# Side-chain swaps in a minibinder for a response regulatory domain

The target was a response regulatory domain-containing protein from Burkholderiaceae.

Target sequence: MTRRVSLDDETEFAIWKRRSAVQPTLSRRVLVAHRDKAIGESLVLLLSLKGYEAIYAADLPKVKSFMNRWKPHAILLDTRLDSASDYQFTRAVRADPSNADLLLLAMSNLWPLDPIGSLKQGGFDGHCRRPCSLWRVADILEGYFAGA

Starting binder: NKNKKPSLKEKIKVLLELKEKIEEYIEEYGKKPDDEDAREEFIDLLWLLENIDEFLEELKEQLEKEEKQ

Predicted starting complex, target first:
């Protein structure tokens, strides 16, 4: 039996779907959806110091409102906001072709583990295990926006 | 409409203010040992604080270089 018990393996961070987009956008709008206000607002502030436009949402209704009014280019979504429903919200977002260019990133649980298969089936384009360091998040975003 | 970019000193000031807030949250969440949700956020806050300190160090070094020129 060669079972690996490696929660810090290549599963700590991944992008498994790249958007093929030529985007002449000069703006980097990032919506941070996080259960905890202190962490969510801190991530927003840190992202803004890195040159992103960032806003915070504490729940899915607020995320939906910002998607319609502010039109983020990327959403960092705390999986705890949608995992109990088996990602009903993110599945619906991904099924809507008007959101094809929207980057959906999971801020995923390490404990208890959010399975990668569930995240992929939920419609995410990638993930970073919580605690998500600013540097890891910035690398993901820079790679995505630079790929245009 | 302004393309307003904060100076290095302004970034450092903002980070120091955030650091103080995060330290207060760490203390607050540390008082809830039996709250599983608070414990999870407490760990995240410790990592965030480390990121802030690294960012501060980078900015302070950059500021010193600018002031020597």
């Amino acid at each position: 039996m060669t079972r690996r018990v490696s929660l810090d393996d290549e599963t700590e961070f991944a992008i498994w779907k790249r958007r093929s987009a030529v985007q002449p956008t000069l703006s980097r709008r990032v919506l941070v959806a996080h259960r905890d206000k202190a962490i969510g607002e801190s991530l927003v502030l840190l992202l803004s110091l890195k040159g992103y436009e960032a806003i915070y949402a504490a729940d899915l209704p607020k995320v939906k409102s910002f998607m319609n009014r502010w039109k983020p280019h990327a959403i960092l979504l705390d999986t705890r906001l949608d995992s109990a429903s088996d990602y009903q919200f993110t599945r619906a977002v991904r099924a809507d072709p008007s959101n094809a260019d929207l980057l959906l990133l999971a801020m995923s649980n390490l404990w208890p583990l959010d399975p990668i298969g569930s995240l992929k089936q939920g419609g995410f384009d990638g993930h970073c295990r919580r605690p998500c360091s600013l540097w890891r998040v910035a690398d993901i975003l820079e790679g995505y926006f630079a790929g245009a | 409409n302004k393309n307003k970019k904060p100076s290095l000193k302004e970034k450092i000031k903002v980070l120091l203010e955030l650091k103080e807030k995060i330290e207060e949250y760490i203390e607050e969440y540390g008082k809830k040992p039996d709250d599983e949700d608070a414990r999870e956020e407490f760990i995240d806050l410790l990592w965030l604080l480390e990121n802030i300190d690294e960012f501060l160090e980078e900015l302070k070094e950059q500021l010193e270089k600018e002031e020597k020129q």

All structures and changes in binding described here were predicted by computer rather than measured.

1. The first variant was p.Asp44Ile + p.Phe55Tyr, both on the binder's second helix. Asp44 lay against target Ile39 and Pro131, and Phe55 against target Leu49, Lys50, Leu134 and Trp135. Predicted affinity fell sharply, so the starting design stayed. Ile44 added a contact with target Arg130, but Tyr55 lost Lys50 and Leu134. A hydroxyl may suit that largely nonpolar patch poorly, though removing the acid near an arginine could also have mattered.

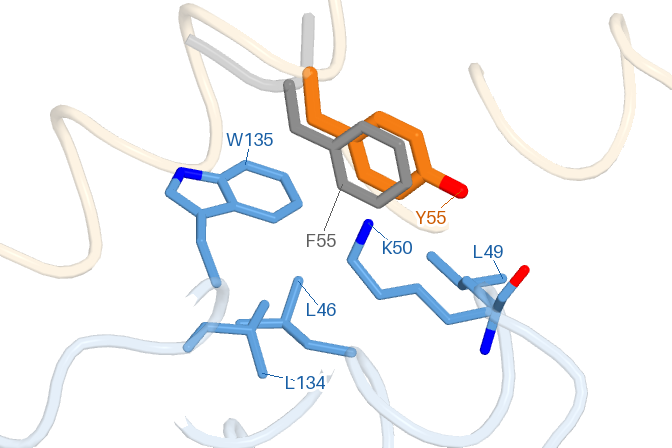
Binder swap p.Phe55Tyr, with the old side chain gray, the new one orange, and target Leu46, Leu49, Lys50, Leu134 and Trp135 blue. Dashes in these pictures mark polar contacts in a single prediction; the text goes by what most predictions agree on, which may be fewer bonds.

2. Next came p.Leu18Ala + p.Phe55Trp + p.Glu58Lys. Leu18, on the first helix, touched target Ser42, Leu45 and Leu46, while Phe55 and Glu58 shared target Trp135. The result was a large predicted loss. Ala18 only grazed Leu45, Trp55 traded target Leu49 for Leu46, and Lys58 found no lasting partner. Lost hydrophobic contact at position 18 is one plausible cause.

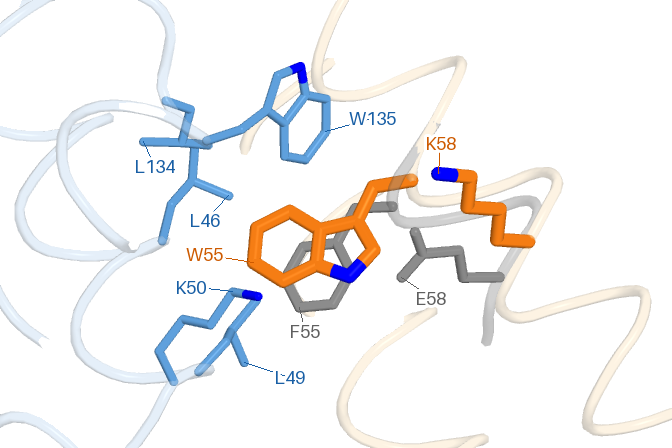
Swaps p.Phe55Trp + p.Glu58Lys near target Leu46, Leu49, Lys50 and Trp135.

3. The swap p.Asp44Glu lengthened the acid beside target Ile39 and Pro131 by one carbon. Predicted affinity rose, making this the best design so far. Glu44 kept those neighbors, reached target Arg130, hydrogen-bonded to His34 and formed a salt bridge with Arg80. The extra length probably carried the same charge to partners that aspartate could not reach.

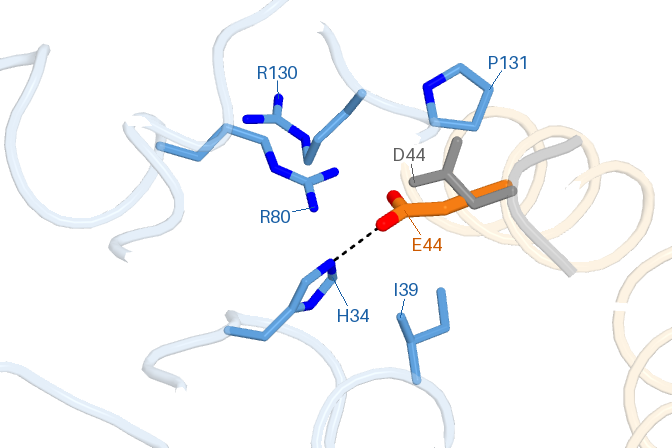
Swap p.Asp44Glu among target His34, Ile39, Arg80, Arg130 and Pro131.

4. In p.Leu15Arg + p.Tyr25Arg + p.Glu44Asn, the new glutamate changed along with two first-helix residues: Leu15, which touched target Leu49, and Tyr25, which covered target Ala38. The combination was computed to be strongly unfavorable. The binder could not be placed reliably, so no new contacts explain the result. Putting charges at nonpolar contacts while removing a salt bridge may have been too disruptive.

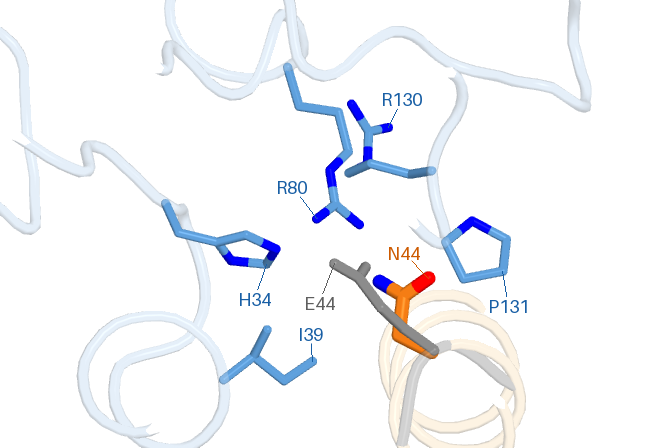
Swap p.Glu44Asn, with the variant overlaid on the earlier pose, near target His34, Arg80 and Arg130.

5. The pair p.Leu18Gln + p.Glu44Leu replaced the leucine facing target Ser42, Leu45 and Leu46 and the acid facing target His34 and Arg80. Predicted affinity fell steeply. Gln18 hydrogen-bonded to Ser42 but lost Leu46, and Leu44 retained only target Ile39 and Pro131. Each site seemed to have received the chemistry better suited to the other.

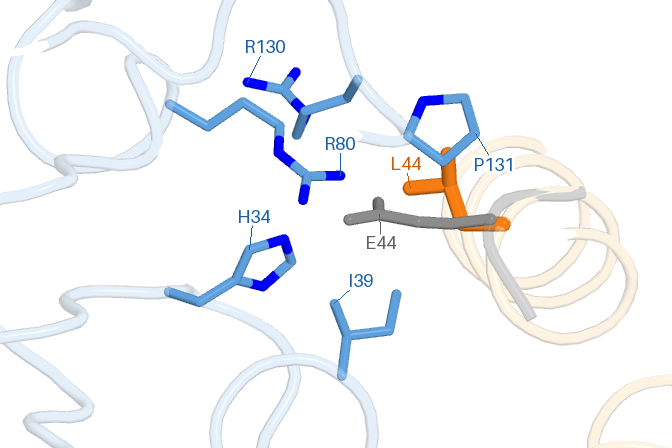
Swap p.Glu44Leu with target His34, Ile39, Arg80 and Pro131.

6. The next variant was p.Val14Ser + p.Leu18Met + p.Glu41Gln. Val14 rested on target Leu45 and Leu49, a turn from binder Leu18, while second-helix Glu41 formed salt bridges with target Arg35 and Arg80. A large predicted loss followed. Ser14 made little contact, Met18 missed target Leu46, and Gln41 exchanged the salt bridges for a hydrogen bond to target Asp36. Both thinner packing and lost charge pairing could have contributed.

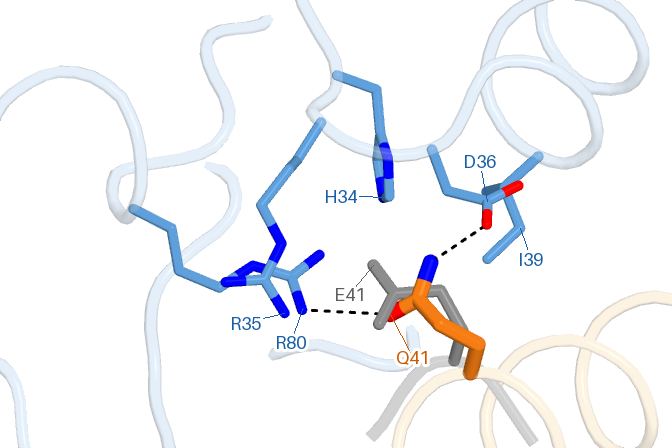
Swap p.Glu41Gln beside target Arg35, Asp36 and Arg80.

7. With p.Leu18Tyr + p.Ile22Tyr, two rings entered the first helix near target Ser42, which Leu18 touched and Ile22 only brushed. This was computed to be unfavorable. Both tyrosines contacted Ser42, and Tyr18 hydrogen-bonded to its side chain and backbone. However, Tyr18 lost target Leu46, and binder Val14 lost target Leu45 and Leu49. The new bonds apparently did not repay the lost hydrophobic contact.

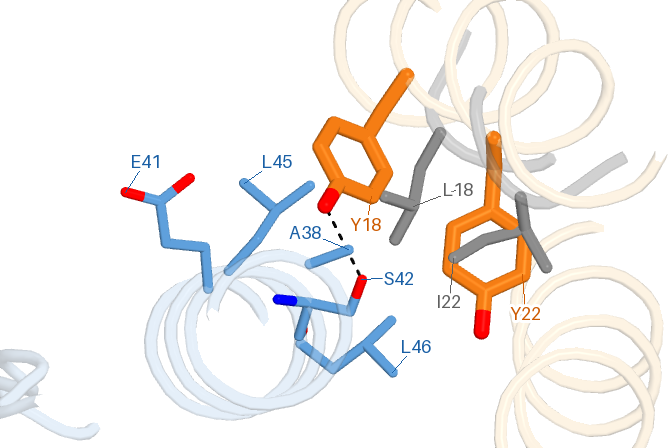
Swaps p.Leu18Tyr + p.Ile22Tyr facing target Ala38, Ser42, Leu45 and Leu46.

8. The swaps p.Tyr25Trp + p.Asn51Asp changed the ring over target Ala38 and a second-helix residue that hydrogen-bonded to the backbone of target Leu134. They brought a predicted gain and joined Glu44 in the best design so far. Both new residues kept the same partners, so the contacts do not explain the gain. A broader ring or a stronger hydrogen-bond acceptor might have helped, but neither was tested alone.

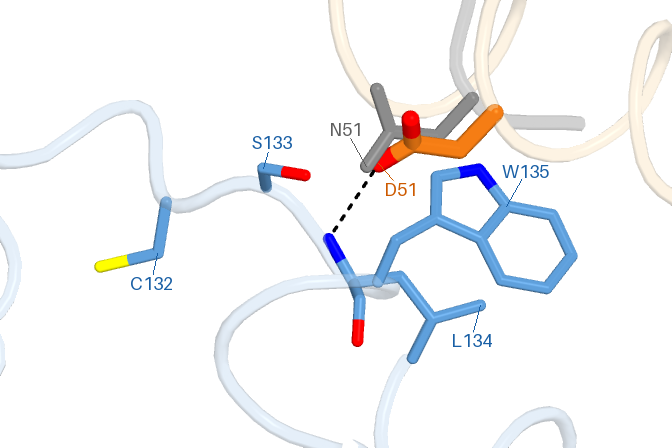
Swap p.Asn51Asp next to target Cys132, Ser133, Leu134 and Trp135.

9. The single swap p.Glu41Leu removed an acid that paired with target Arg35 and Arg80 but sat near the like-charged Asp36. Predicted affinity was essentially unchanged, and Glu41 stayed. Leu41 still touched target Asp36 and Ile39, binder Glu44 paired with target Arg80 and Arg130, and binder Tyr29 lost its hold on Asp36. Less repulsion at position 41 and the pairing by Glu44 may have offset the losses.

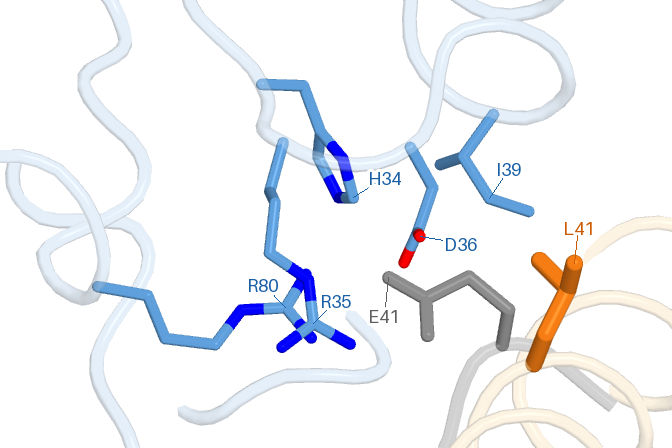
Swap p.Glu41Leu among target Arg35, Asp36, Ile39 and Arg80.

10. In p.Leu48Ala, a second-helix leucine lying against target Ile39 was cut back to a methyl group. Predicted affinity fell a long way. Ala48 just skimmed target Leu134, and the binder shifted, gaining contacts with target Cys132 while its Glu40 and Glu41 lost their salt bridges to target Arg35. The leucine's bulk probably helped seat the helix.

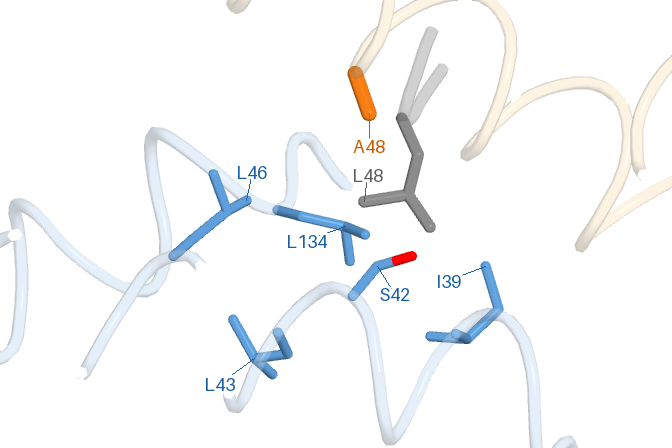
Swap p.Leu48Ala with target Ile39, Leu43, Leu46 and Leu134.

11. The swap p.Lys4Ala altered a residue in the binder's N-terminal loop that had no consistent target contact. It was computed to be about neutral and was not kept. Ala4 found no partner either, presumably because it lay too far from the interface.

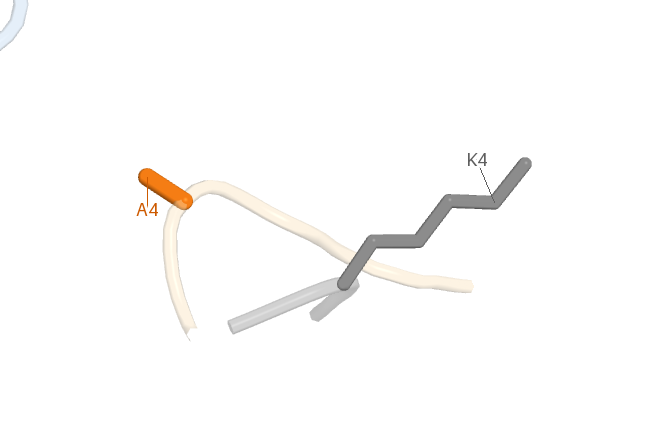
Swap p.Lys4Ala, with the old binder overlaid on the new pose and no target residue near enough to draw.

12. The variant p.Ser7Pro + p.Leu48Ile changed another loop residue with no regular partner, together with the leucine on target Ile39. Predicted affinity held about level, and neither swap was carried forward. Pro7 stayed out of the interface, while Ile48 touched target Ile39 and Leu43. Set beside the alanine result, this suggested that hydrophobic bulk mattered more at position 48 than exact shape.

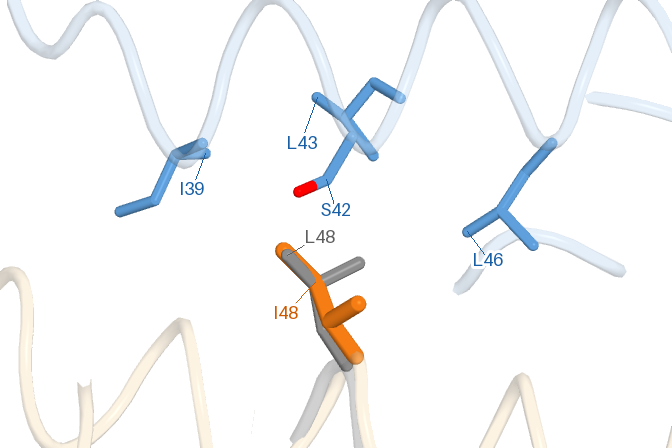
Swap p.Leu48Ile near target Ile39, Ser42, Leu43 and Leu46.

13. Then came p.Leu18Tyr + p.Trp25Val + p.Asp51His. Leu18 met target Ser42, Leu45 and Leu46, Trp25 covered target Ala38, and Asp51 bonded to the backbone of target Leu134. The predicted loss was large. Tyr18 again hydrogen-bonded to Ser42 and lost Leu46. Val25 and His51 kept the old partners, with His51 adding target Ser133. Losing Leu46 probably hurt, although the smaller side chain at 25 or the missing charge at 51 could share the blame.

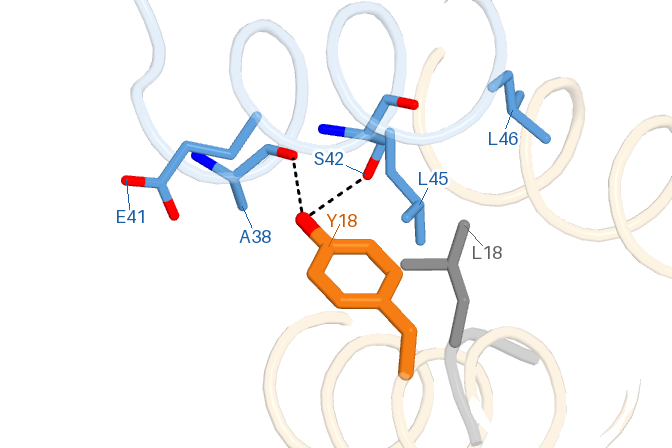
Swap p.Leu18Tyr opposite target Ser42, Leu45 and Leu46.

14. The swaps p.Glu40Ser + p.Glu41Asp + p.Trp47Gln all lay on the second helix. Both glutamates paired with target Arg35 and Arg80, and Trp47 leaned on target Pro131. The set was computed to be favorable and became the best design so far. Ser40 made only glancing contacts, Asp41 kept the bridge to Arg80, and Gln47 touched target Pro131 and Ser133. Binder Asp37 and Glu44 gained salt bridges to target Arg80 and Arg130, respectively, and binder Ile43 met Pro131. Smaller side chains may have let these neighbors settle closer.

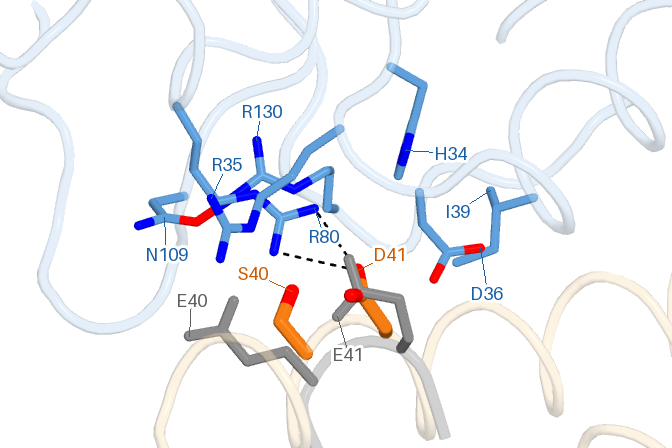
Swaps p.Glu40Ser + p.Glu41Asp near target Arg35, Asp36, Arg80 and Arg130.

15. The variant p.Leu15Tyr + p.Phe55Met + p.Glu58Arg changed the other end of the interface. Leu15 touched target Leu49, Phe55 spanned target Leu49, Lys50 and Trp135, and Glu58 lay against Trp135. Predicted affinity fell. Tyr15 added target Leu46 and Arg58 stayed on Trp135, but Met55 kept only Trp135, and binder Lys11 lost its hydrogen bond to the Leu49 backbone. Flexible methionine may have filled this patch less well than a phenyl ring.

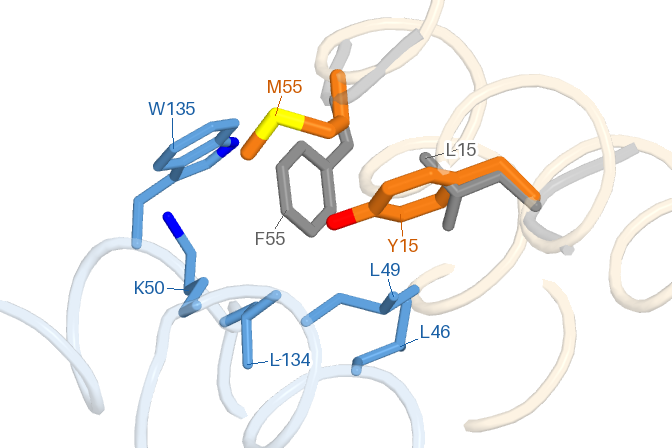
Swaps p.Leu15Tyr + p.Phe55Met around target Leu46, Leu49, Lys50 and Trp135.

16. The pair p.Lys11Leu + p.Glu54Tyr replaced the first-helix lysine bonded to the backbone of target Leu49 and a second-helix glutamate resting on target Trp135. It gave a predicted loss and was dropped. Both new residues made only faint contact with those partners. Leucine's side chain cannot donate a hydrogen bond, and the tyrosine apparently found no useful stacking on the tryptophan.

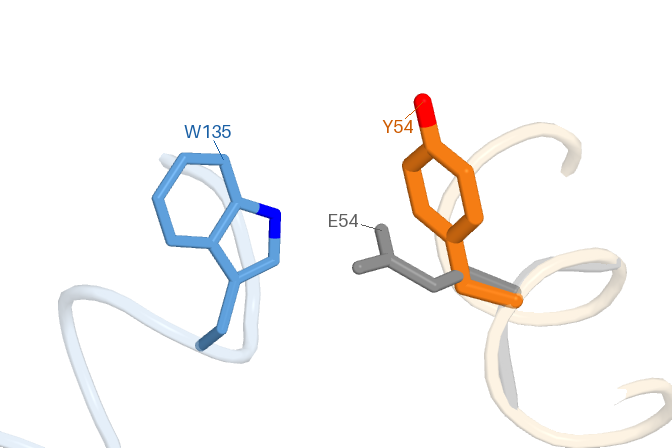
Swap p.Glu54Tyr beside target Trp135.

The best design overall was variant 14, carrying p.Tyr25Trp + p.Glu40Ser + p.Glu41Asp + p.Asp44Glu + p.Trp47Gln + p.Asn51Asp. It showed a large predicted gain over the start, with a confidently modelled interface.

Final binder: NKNKKPSLKEKIKVLLELKEKIEEWIEEYGKKPDDEDARSDFIELLQLLEDIDEFLEELKEQLEKEEKQ

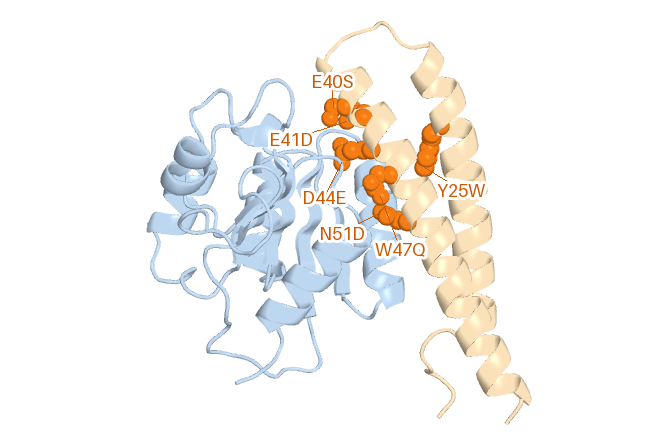
The final complex, with the target pale blue, the binder pale orange and side chains that differ from the start as orange spheres.

Against this target, the predictions favor acids facing its Arg35, Arg80 and Arg130. The clearest case is glutamate at binder position 44, long enough to reach target His34 and Arg80, with support from binder Asp37 and Asp41. Not every acid was needed: leucine was tolerated at 41, and the smaller Ser40, Asp41 and Gln47 were favored as a group.

Along the target helix from Ala38 to Lys50, the predictions favor well-fitted hydrophobic side chains on the binder: leucine or isoleucine at 48 and, judging from combined swaps, Val14, Leu15, Leu18, a large ring at 25 and Phe55. They also favor keeping hydrogen bonds to the target backbone, from binder Lys11 to Leu49 and from binder Asp51 to Leu134.

The clearest thing to avoid is shrinking binder Leu48 to alanine. Every variant that replaced binder Leu18 or Phe55, or removed the charge at 44, also lost predicted affinity, though each carried other swaps. New hydrogen bonds to target Ser42 never came with a predicted gain, so the safer choice at position 18 is a leucine that also reaches target Leu46.